# Designing a minibinder for tRNA-specific adenosine deaminase

The target is a bacterial tRNA-specific adenosine deaminase.

Target sequence: MKRPQIIDRSRDEHFMRLALAQAHLGAEQGEVPVGAVLVQDGEVVGQGFNCPILRHDPSAHAEMVAIRAAAQSVQNYRLPGSTLYVTLEPCSMCAGLIVHARVARVVFAASEPRAGVAISQGQFFDQAFLNHRVQVEGGLLAEESGALLKAFFKARRA

Starting binder: GMSEEERREYVKAYAEAALEAAKALAENREEYGGKSDEELVELFERVMDKFVRDYGLPREFADELIEEYKEYLKELN

Predicted starting complex, target first:
Amino acid sequence: MKRPQIIDRSRDEHFMRLALAQAHLGAEQGEVPVGAVLVQDGEVVGQGFNCPILRHDPSAHAEMVAIRAAAQSVQNYRLPGSTLYVTLEPCSMCAGLIVHARVARVVFAASEPRAGVAISQGQFFDQAFLNHRVQVEGGLLAEESGALLKAFFKARRA
Amino acid sequence: GMSEEERREYVKAYAEAALEAAKALAENREEYGGKSDEELVELFERVMDKFVRDYGLPREFADELIEEYKEYLKELN
């Protein structure tokens, strides 16, 4: 039996807004504007923006930065009961980390049709070889995230 | 749809989220190239300028947030 998806629009939108604000900071520094926040027990315990250029680190995606910060903040590499808000559908690298960190729920804004693995390029979080189930929801503030990404790439093509 | 007043309040809340993100960046600045207070203010000013231009954030509200950020940076040091 499939339960209907329930979104607490006030709380979820607040946290996605914080993730989008992180993305804006990245954009103004020349980074592809993706932001993330990790919430545990109703509090932000980690956050960040996509910064591989600034940090010279190919793994410095917003999710990676946010999860690493959260793990340090709570002094645990596992983040059970947590929700990750990210402005773009996670790639396979970040999806793997999300599972290893035992993140309970991922909410993403815009889909990433080429590299996103939650719904676009397969259903990574549903694969039988995983030892942890992640609840995945997309589309929250997707138009705002998509517009930010489109504006960023348009400016670079001009 | 949203009324004009509701849209304005939404944009203000979004700008306040950007201020909180900028504060978090300042607290972790060494991980992002060690920006000076001046560089952090200039960055936040650019974000606020875009919010004014692209989302219709009132300029006076943006200026209030920029001043709040400057005061935050003084206290952080």

All structures here are models, and the effects on binding are estimates that no experiment has tested.

## Candidate 1

The starting binder is the first reference for comparison. Its Y32 rests on target F49 and C51, L43 on target L25, E28 and Q29, and F51 on target H24, while K50 forms a salt bridge with target E28. What does Y32S+L43D+K50L+F51E do?

Result: The predicted effect is strongly negative, and the model cannot place the binder reliably. Stripping away large nonpolar side chains and a charge pair together probably leaves too little grip.

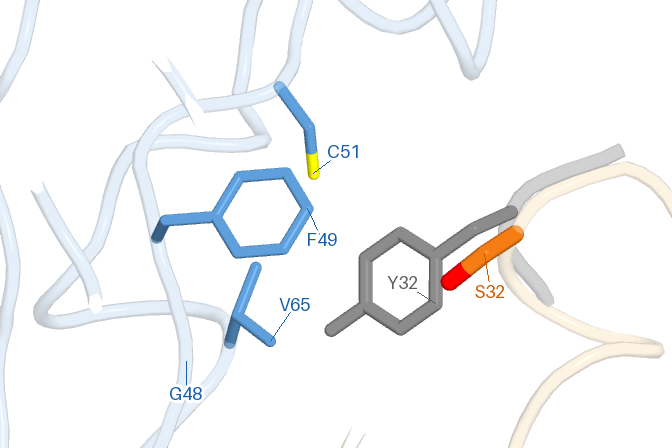
Y32S, overlaid on the earlier pose near target F49 and C51, with the old side chain gray, the new one orange and target residues blue. Throughout, dashed lines are the polar contacts of just the one model drawn; the text counts only contacts that most of the models share.

## Candidate 2

Binder Y14 lies against target R17, L20 and H24 and hydrogen-bonds to H24. Binder R46 grips target E28 through a salt bridge and a backbone hydrogen bond. How does Y14F+R46Y fare?

Result: It brings a large predicted loss. F14 still meets target L20 and H24 but has no hydroxyl for bonding, and Y46 only grazes target E28. Losing polar interactions at both sites may be responsible.

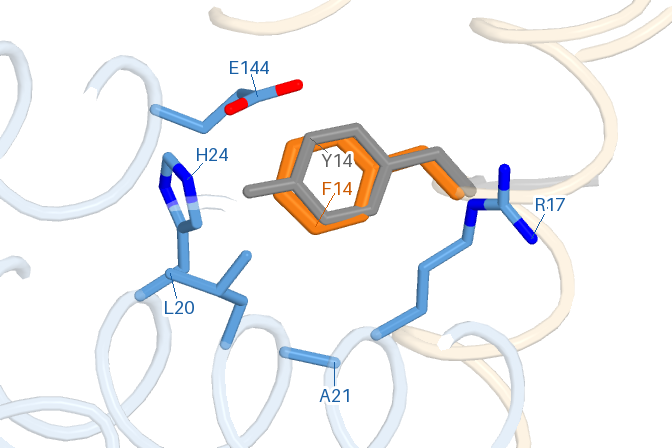
Y14F beside target R17, L20 and H24.

## Candidate 3

Binder A13 has no steady contact, A17 touches target L18, L25 meets target L25 and F49, and L43 covers target L25, E28 and Q29. What follows from A13V+A17I+L25M+L43R?

Result: The candidate is expected to be a much weaker binder, with no dependable docking position. Added bulk may crowd the first helix, though no single mutation can be blamed.

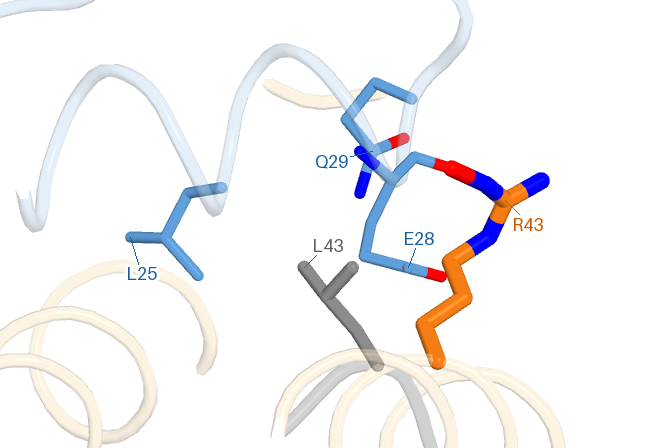
L43R near target L25, E28 and Q29.

## Candidate 4

Binder A17 sits against target L18, and R46 pairs with target E28. What is the effect of A17F+R46I?

Result: The predicted loss is large. F17 reaches target H14 and R17, and I46 touches target E28 without bonding to it. Binder Y14 and V47 both lose their packing against target H24, suggesting that the new ring displaces the helices.

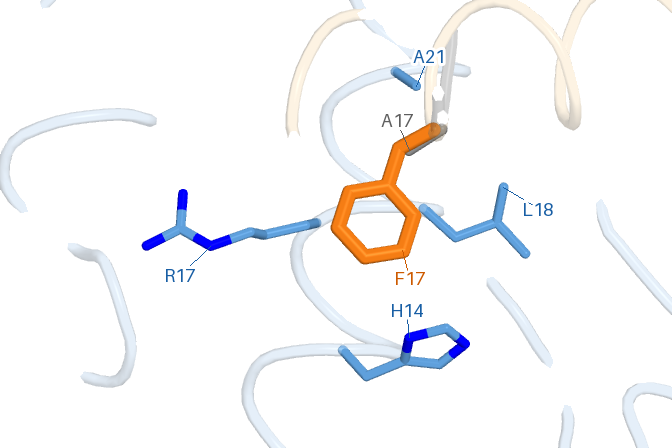
A17F among target H14, R17 and L18.

## Candidate 5

Binder Y14 spans target R17, L20 and H24, with a hydrogen bond to the last, while E39 has no steady contact. How does Y14L+E39Q compare?

Result: The predicted effect is positive, and this becomes the reference. L14 keeps target R17 and L20 but gives up H24, and binder A13 now reaches target R17. Leucine may let the helix settle closer. Q39 stays off the interface, although its contribution is not tested separately.

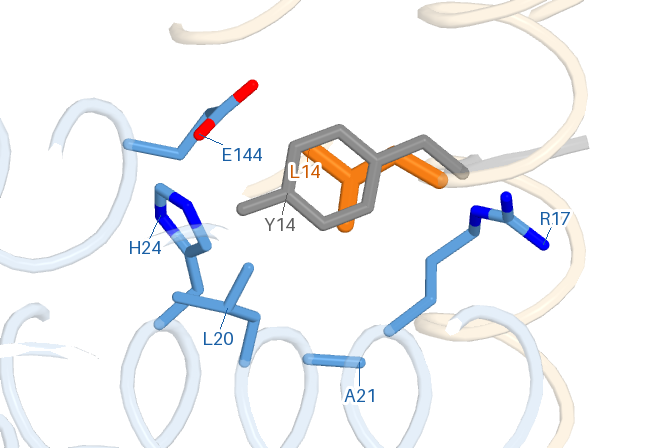
Y14L beside target R17, L20 and H24.

## Candidate 6

Binder L14 touches target R17 and L20, A17 meets target R17 and L18, E20 skims target L18, and Y55 leans on target H24. What happens with L14F+A17S+E20M+Y55T?

Result: A much weaker binder is expected. F14 spreads onto target A21 and H24, but S17 keeps only target L18, M20 makes glancing contacts and T55 loses its hold. Binder A13 also leaves target R17. The wider reach of F14 apparently cannot offset these losses.

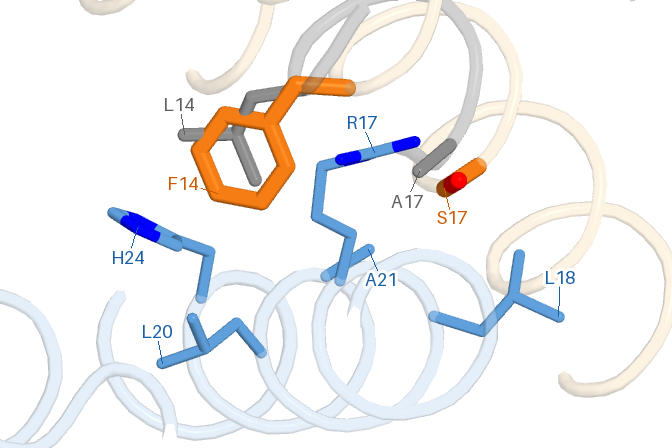
L14F and A17S facing target R17, L18, L20, A21 and H24.

## Candidate 7

Along the binder's first helix, A18 grazes target A21, and the binder's own A21 nestles against target A21, Q22 and L25. Binder A24 meets target Q47, and L25 meets target F49. What comes of A18G+A21L+A24V+L25V?

Result: The predicted effect is strongly negative, with no convincing bound arrangement. Glycine can destabilize a helix, and larger side chains at binder positions 21 and 24 may hold it off the target.

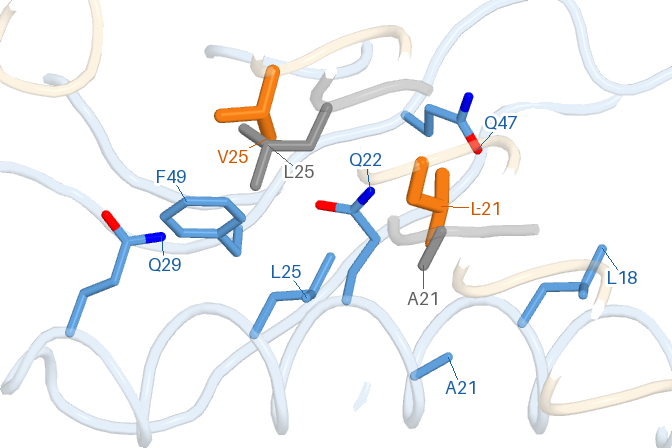
A21L and L25V near target A21, Q22, L25 and F49.

## Candidate 8

Binder Y10 brushes target R17, L20, L141 and E144, and L25 rests on target F49. Binder N28 has no steady contact, and E31 forms a salt bridge with target R55. What does Y10E+L25V+N28Q+E31I do?

Result: A predicted gain makes this the new reference. E10 forms a salt bridge with target R17, V25 keeps target F49, and Q28 hydrogen-bonds to the backbone of target Q47. I31 meets target V65 and bonds to target R55 through its own backbone. Binder Y32 gains a hydrogen bond to the backbone of target F49, and the backbone of binder A21 bonds to target Q22. These additions plausibly outweigh the lost salt bridge, but the credit belongs to the set.

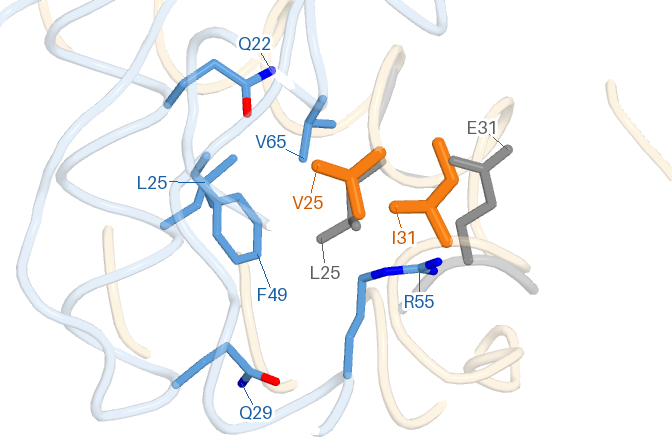
E31I and L25V with target F49, R55 and V65.

## Candidate 9

Binder A21 sits against target A21 and Q22, bonding to Q22 through its backbone, while loop residue G33 skims target L54. How does A21T+G33A fare?

Result: It gives a large predicted loss. T21 adds target L25 but loses the hydrogen bond, A33 only brushes target R55, and binder V25 leaves target F49. A polar branch in a snug spot, or a less flexible loop, could shift the helix.

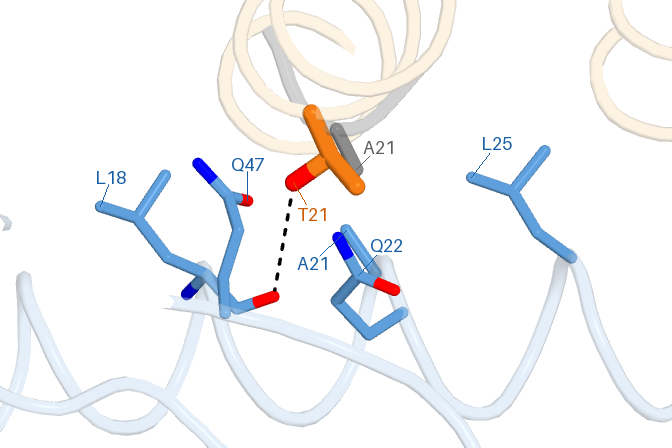
A21T facing target A21, Q22 and L25.

## Candidate 10

Binder L14 covers target R17, L20 and A21. Binder Y32 lies across target F49, C51 and L54 and bonds to the F49 backbone. What is the effect of L14N+Y32T?

Result: The candidate is expected to bind far more weakly. N14 only grazes target R17 and E144, T32 only grazes target R55, and binder I31 loses target V65. Small polar side chains probably cannot cover these largely nonpolar patches.

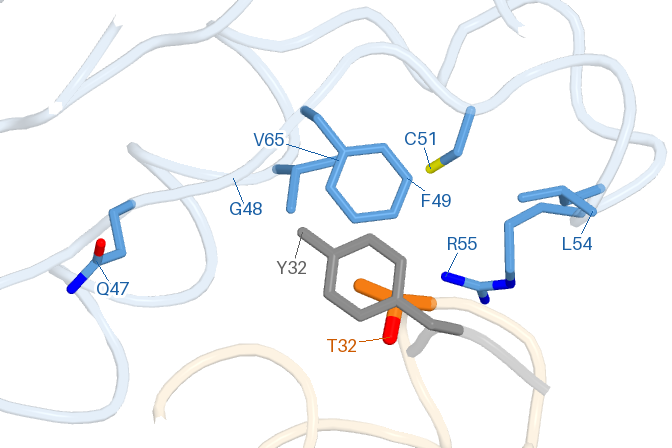
Y32T near target F49, C51, L54 and R55.

## Candidate 11

Binder A21 contacts target A21 and Q22, and L43 lies over target L25, E28 and Q29. How does A21V+L43M compare?

Result: Predicted binding is essentially unchanged, and the reference stays. V21 adds target L18 and L25 but loses the backbone bond to Q22. M43 keeps target L25 and Q29, while binder R46 loses its salt bridge to target E28. Extra nonpolar contact may balance the polar losses.

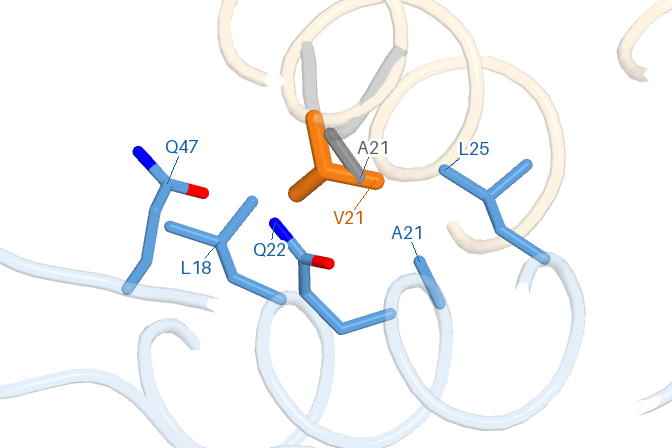
A21V among target L18, A21, Q22 and L25.

## Candidate 12

Binder E10 pairs with the positive charge of target R17, and F51 rests against target H24. What follows from E10Q+F51Q?

Result: The predicted effect is strongly negative. Neutral Q10 only brushes target R17, which binder A13 and A17 also release, and Q51 has no steady contact. The charge, the ring or both likely help seat the binder.

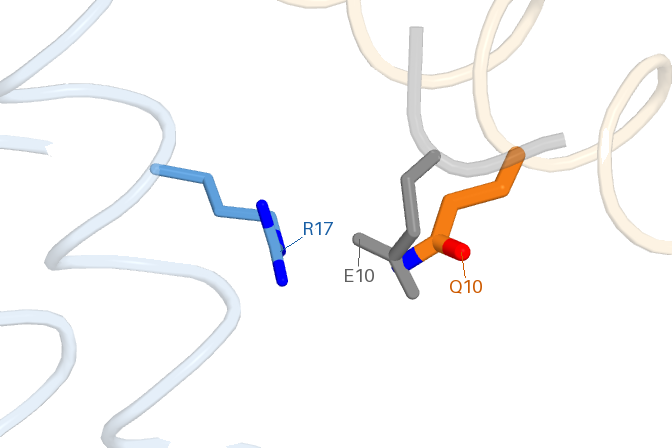
E10Q beside target R17.

## Candidate 13

Binder A17 touches target R17 and L18, while Y32 covers target F49, C51 and L54 and bonds to the F49 backbone. What happens with A17N+Y32F?

Result: A weaker binder is expected. N17 keeps only target L18. F32 lies against target G48, F49, C51 and V65 but cannot make the hydrogen bond. That loss, or a polar group beside target L18, may explain the decline.

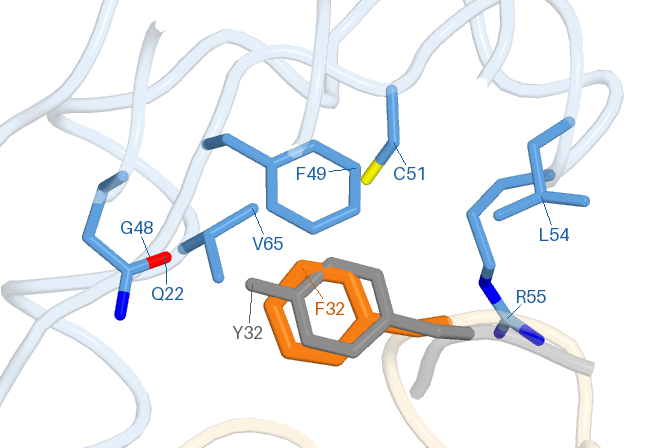
Y32F against target G48, F49, C51 and V65.

## Candidate 14

Binder A13 meets target R17, A21 meets target A21 and Q22, and Y32 sits on target F49, C51 and L54. Binder Y72, in the third helix, has no steady contact. What does A13V+A21T+Y32F+Y72F do?

Result: The predicted loss is large, and the binder's placement is uncertain. Branched residues replacing alanines may disturb the first helix just as position 32 loses its hydroxyl.

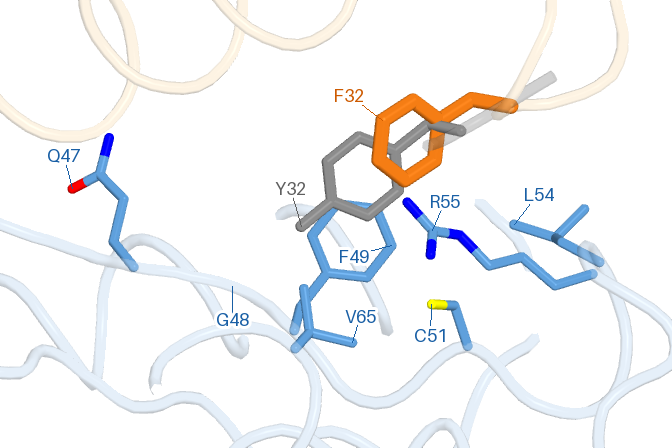
Y32F near target F49, C51 and L54.

## Candidate 15

Binder E10 forms a salt bridge with target R17, A17 touches target R17 and L18, and Y32 covers target F49, C51 and L54. Binder K50 skims target E28 and L148. What comes of E10D+A17V+Y32N+K50N?

Result: This is expected to be a far weaker binder, and no reliable complex emerges. Losing the ring at position 32 is a plausible cause, as is the shorter reach of aspartate.

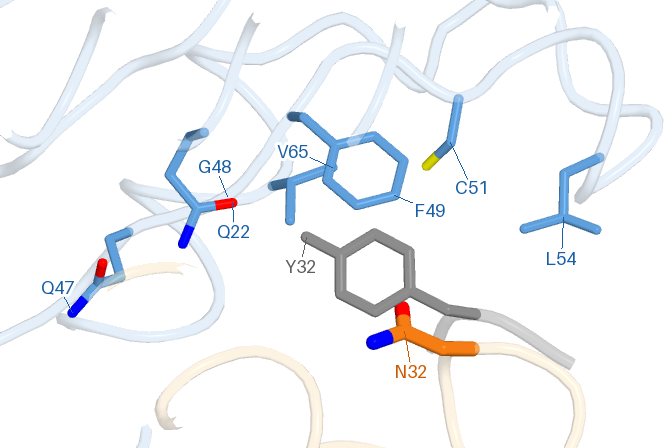
Y32N, overlaid on the earlier pose near target F49, C51 and L54.

## Candidate 16

Binder A17 lies against target R17 and L18, and R46 holds target E28 by charge and a backbone hydrogen bond. How does A17F+R46Y fare?

Result: The predicted effect is strongly negative. F17 adds target H14, but binder A13 and L14 lose target R17 and A21, respectively. Y46 touches target E28 without either bond. As in candidate 4, crowding and lost polar interactions cannot be told apart.

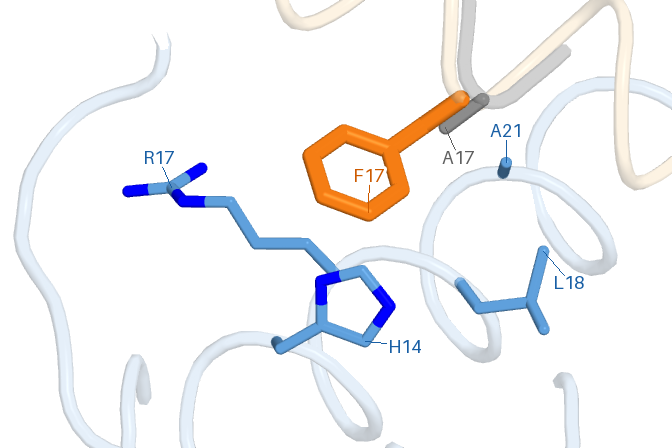
A17F beside target H14, R17 and L18.

## Candidate 17

Binder L14 reaches target R17, L20 and A21, while E20 only grazes target L18. What is the effect of L14V+E20D?

Result: There is a predicted loss. D20 remains marginal, V14 merely brushes target R17, and binder A13 loses that residue. Valine is probably too short to fill the space leucine occupies.

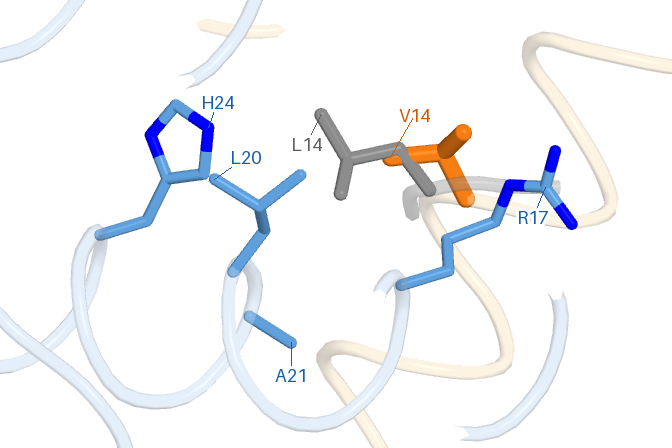
L14V near target R17, L20 and A21.

## Candidate 18

Binder Y32 covers target F49, C51 and L54, and L43 covers target L25, E28 and Q29. What follows from Y32S+L43S?

Result: A much weaker binder is expected. S32 only skims target R55, and the backbone bonds from binder A21 and I31 disappear. S43 hydrogen-bonds to target Q29, which seems poor compensation for the lost nonpolar surface.

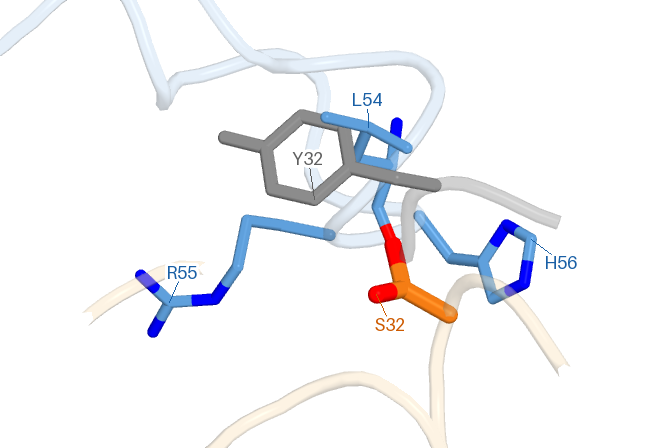
Y32S near target L54, R55 and H56, with the old binder overlaid on the new pose.

## Candidate 19

Binder A24 touches target Q47. On the second helix, L43 covers target L25, E28 and Q29, R46 pairs with target E28, and F51 meets target H24. How does A24S+L43A+R46E+F51L compare?

Result: The predicted loss is large. S24 keeps target Q47, but A43 only grazes target E28 and Q29, and L51 has no steady contact. E46 puts a negative charge beside target E28, so repulsion probably compounds the lost packing.

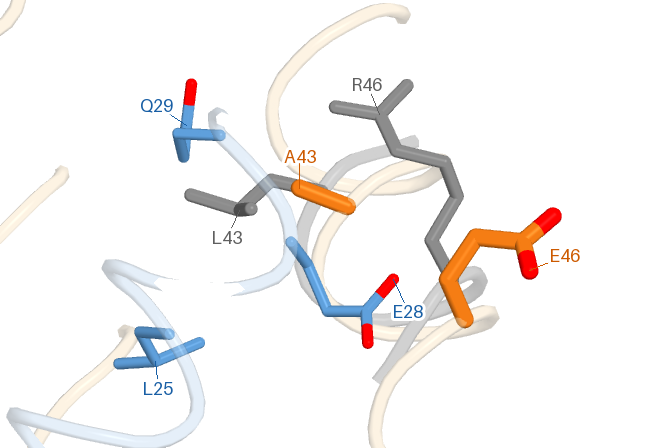
L43A and R46E facing target L25, E28 and Q29.

## What the predictions favor

Candidate 8 is the best design, carrying Y10E+Y14L+L25V+N28Q+E31I+E39Q. It is expected to be a much stronger binder than the start, and its interface is modeled with confidence.

Final binder: GMSEEERREEVKALAEAALEAAKAVAEQREIYGGKSDEQLVELFERVMDKFVRDYGLPREFADELIEEYKEYLKELN

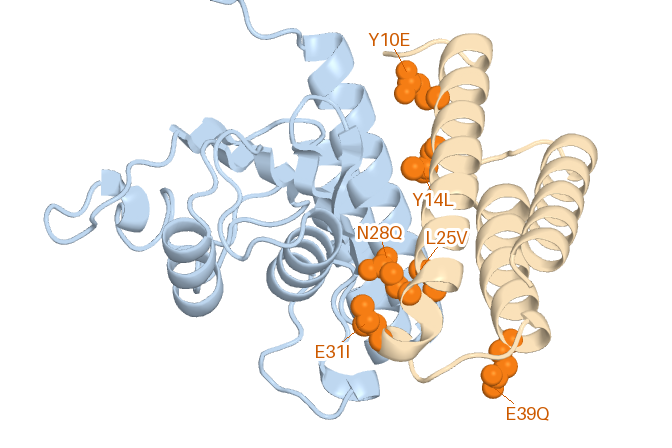
The final complex, with the target pale blue, the binder pale orange and side chains that differ from the start as orange spheres.

Every candidate combines mutations, so preferences at single positions are inferences. On the binder's first helix, the predictions favor glutamate at 10 opposite target R17, and leucine at 14 against target R17, L20 and A21. Alanines at 13, 17, 21 and 24 appear to allow a close approach, although valine at 21 is tolerated alongside methionine at 43.

Further along, the favored design sets valine at 25 against target F49, glutamine at 28 by the backbone of target Q47, and isoleucine at 31 against target V65. Tyrosine at 32 offers both a ring for target F49, C51 and L54 and a hydroxyl for hydrogen bonding. Binder K35, in the following loop, bonds to target Q29.

On the second helix, the models favor sizable nonpolar side chains at 43 and 47 over target L25, arginine at 46 beside target E28, and aromatic rings at 51 and 55 against target H24. They argue against bulk at binder position 17, small or polar replacements at 14, 32 and 43, and negative charge next to target E28.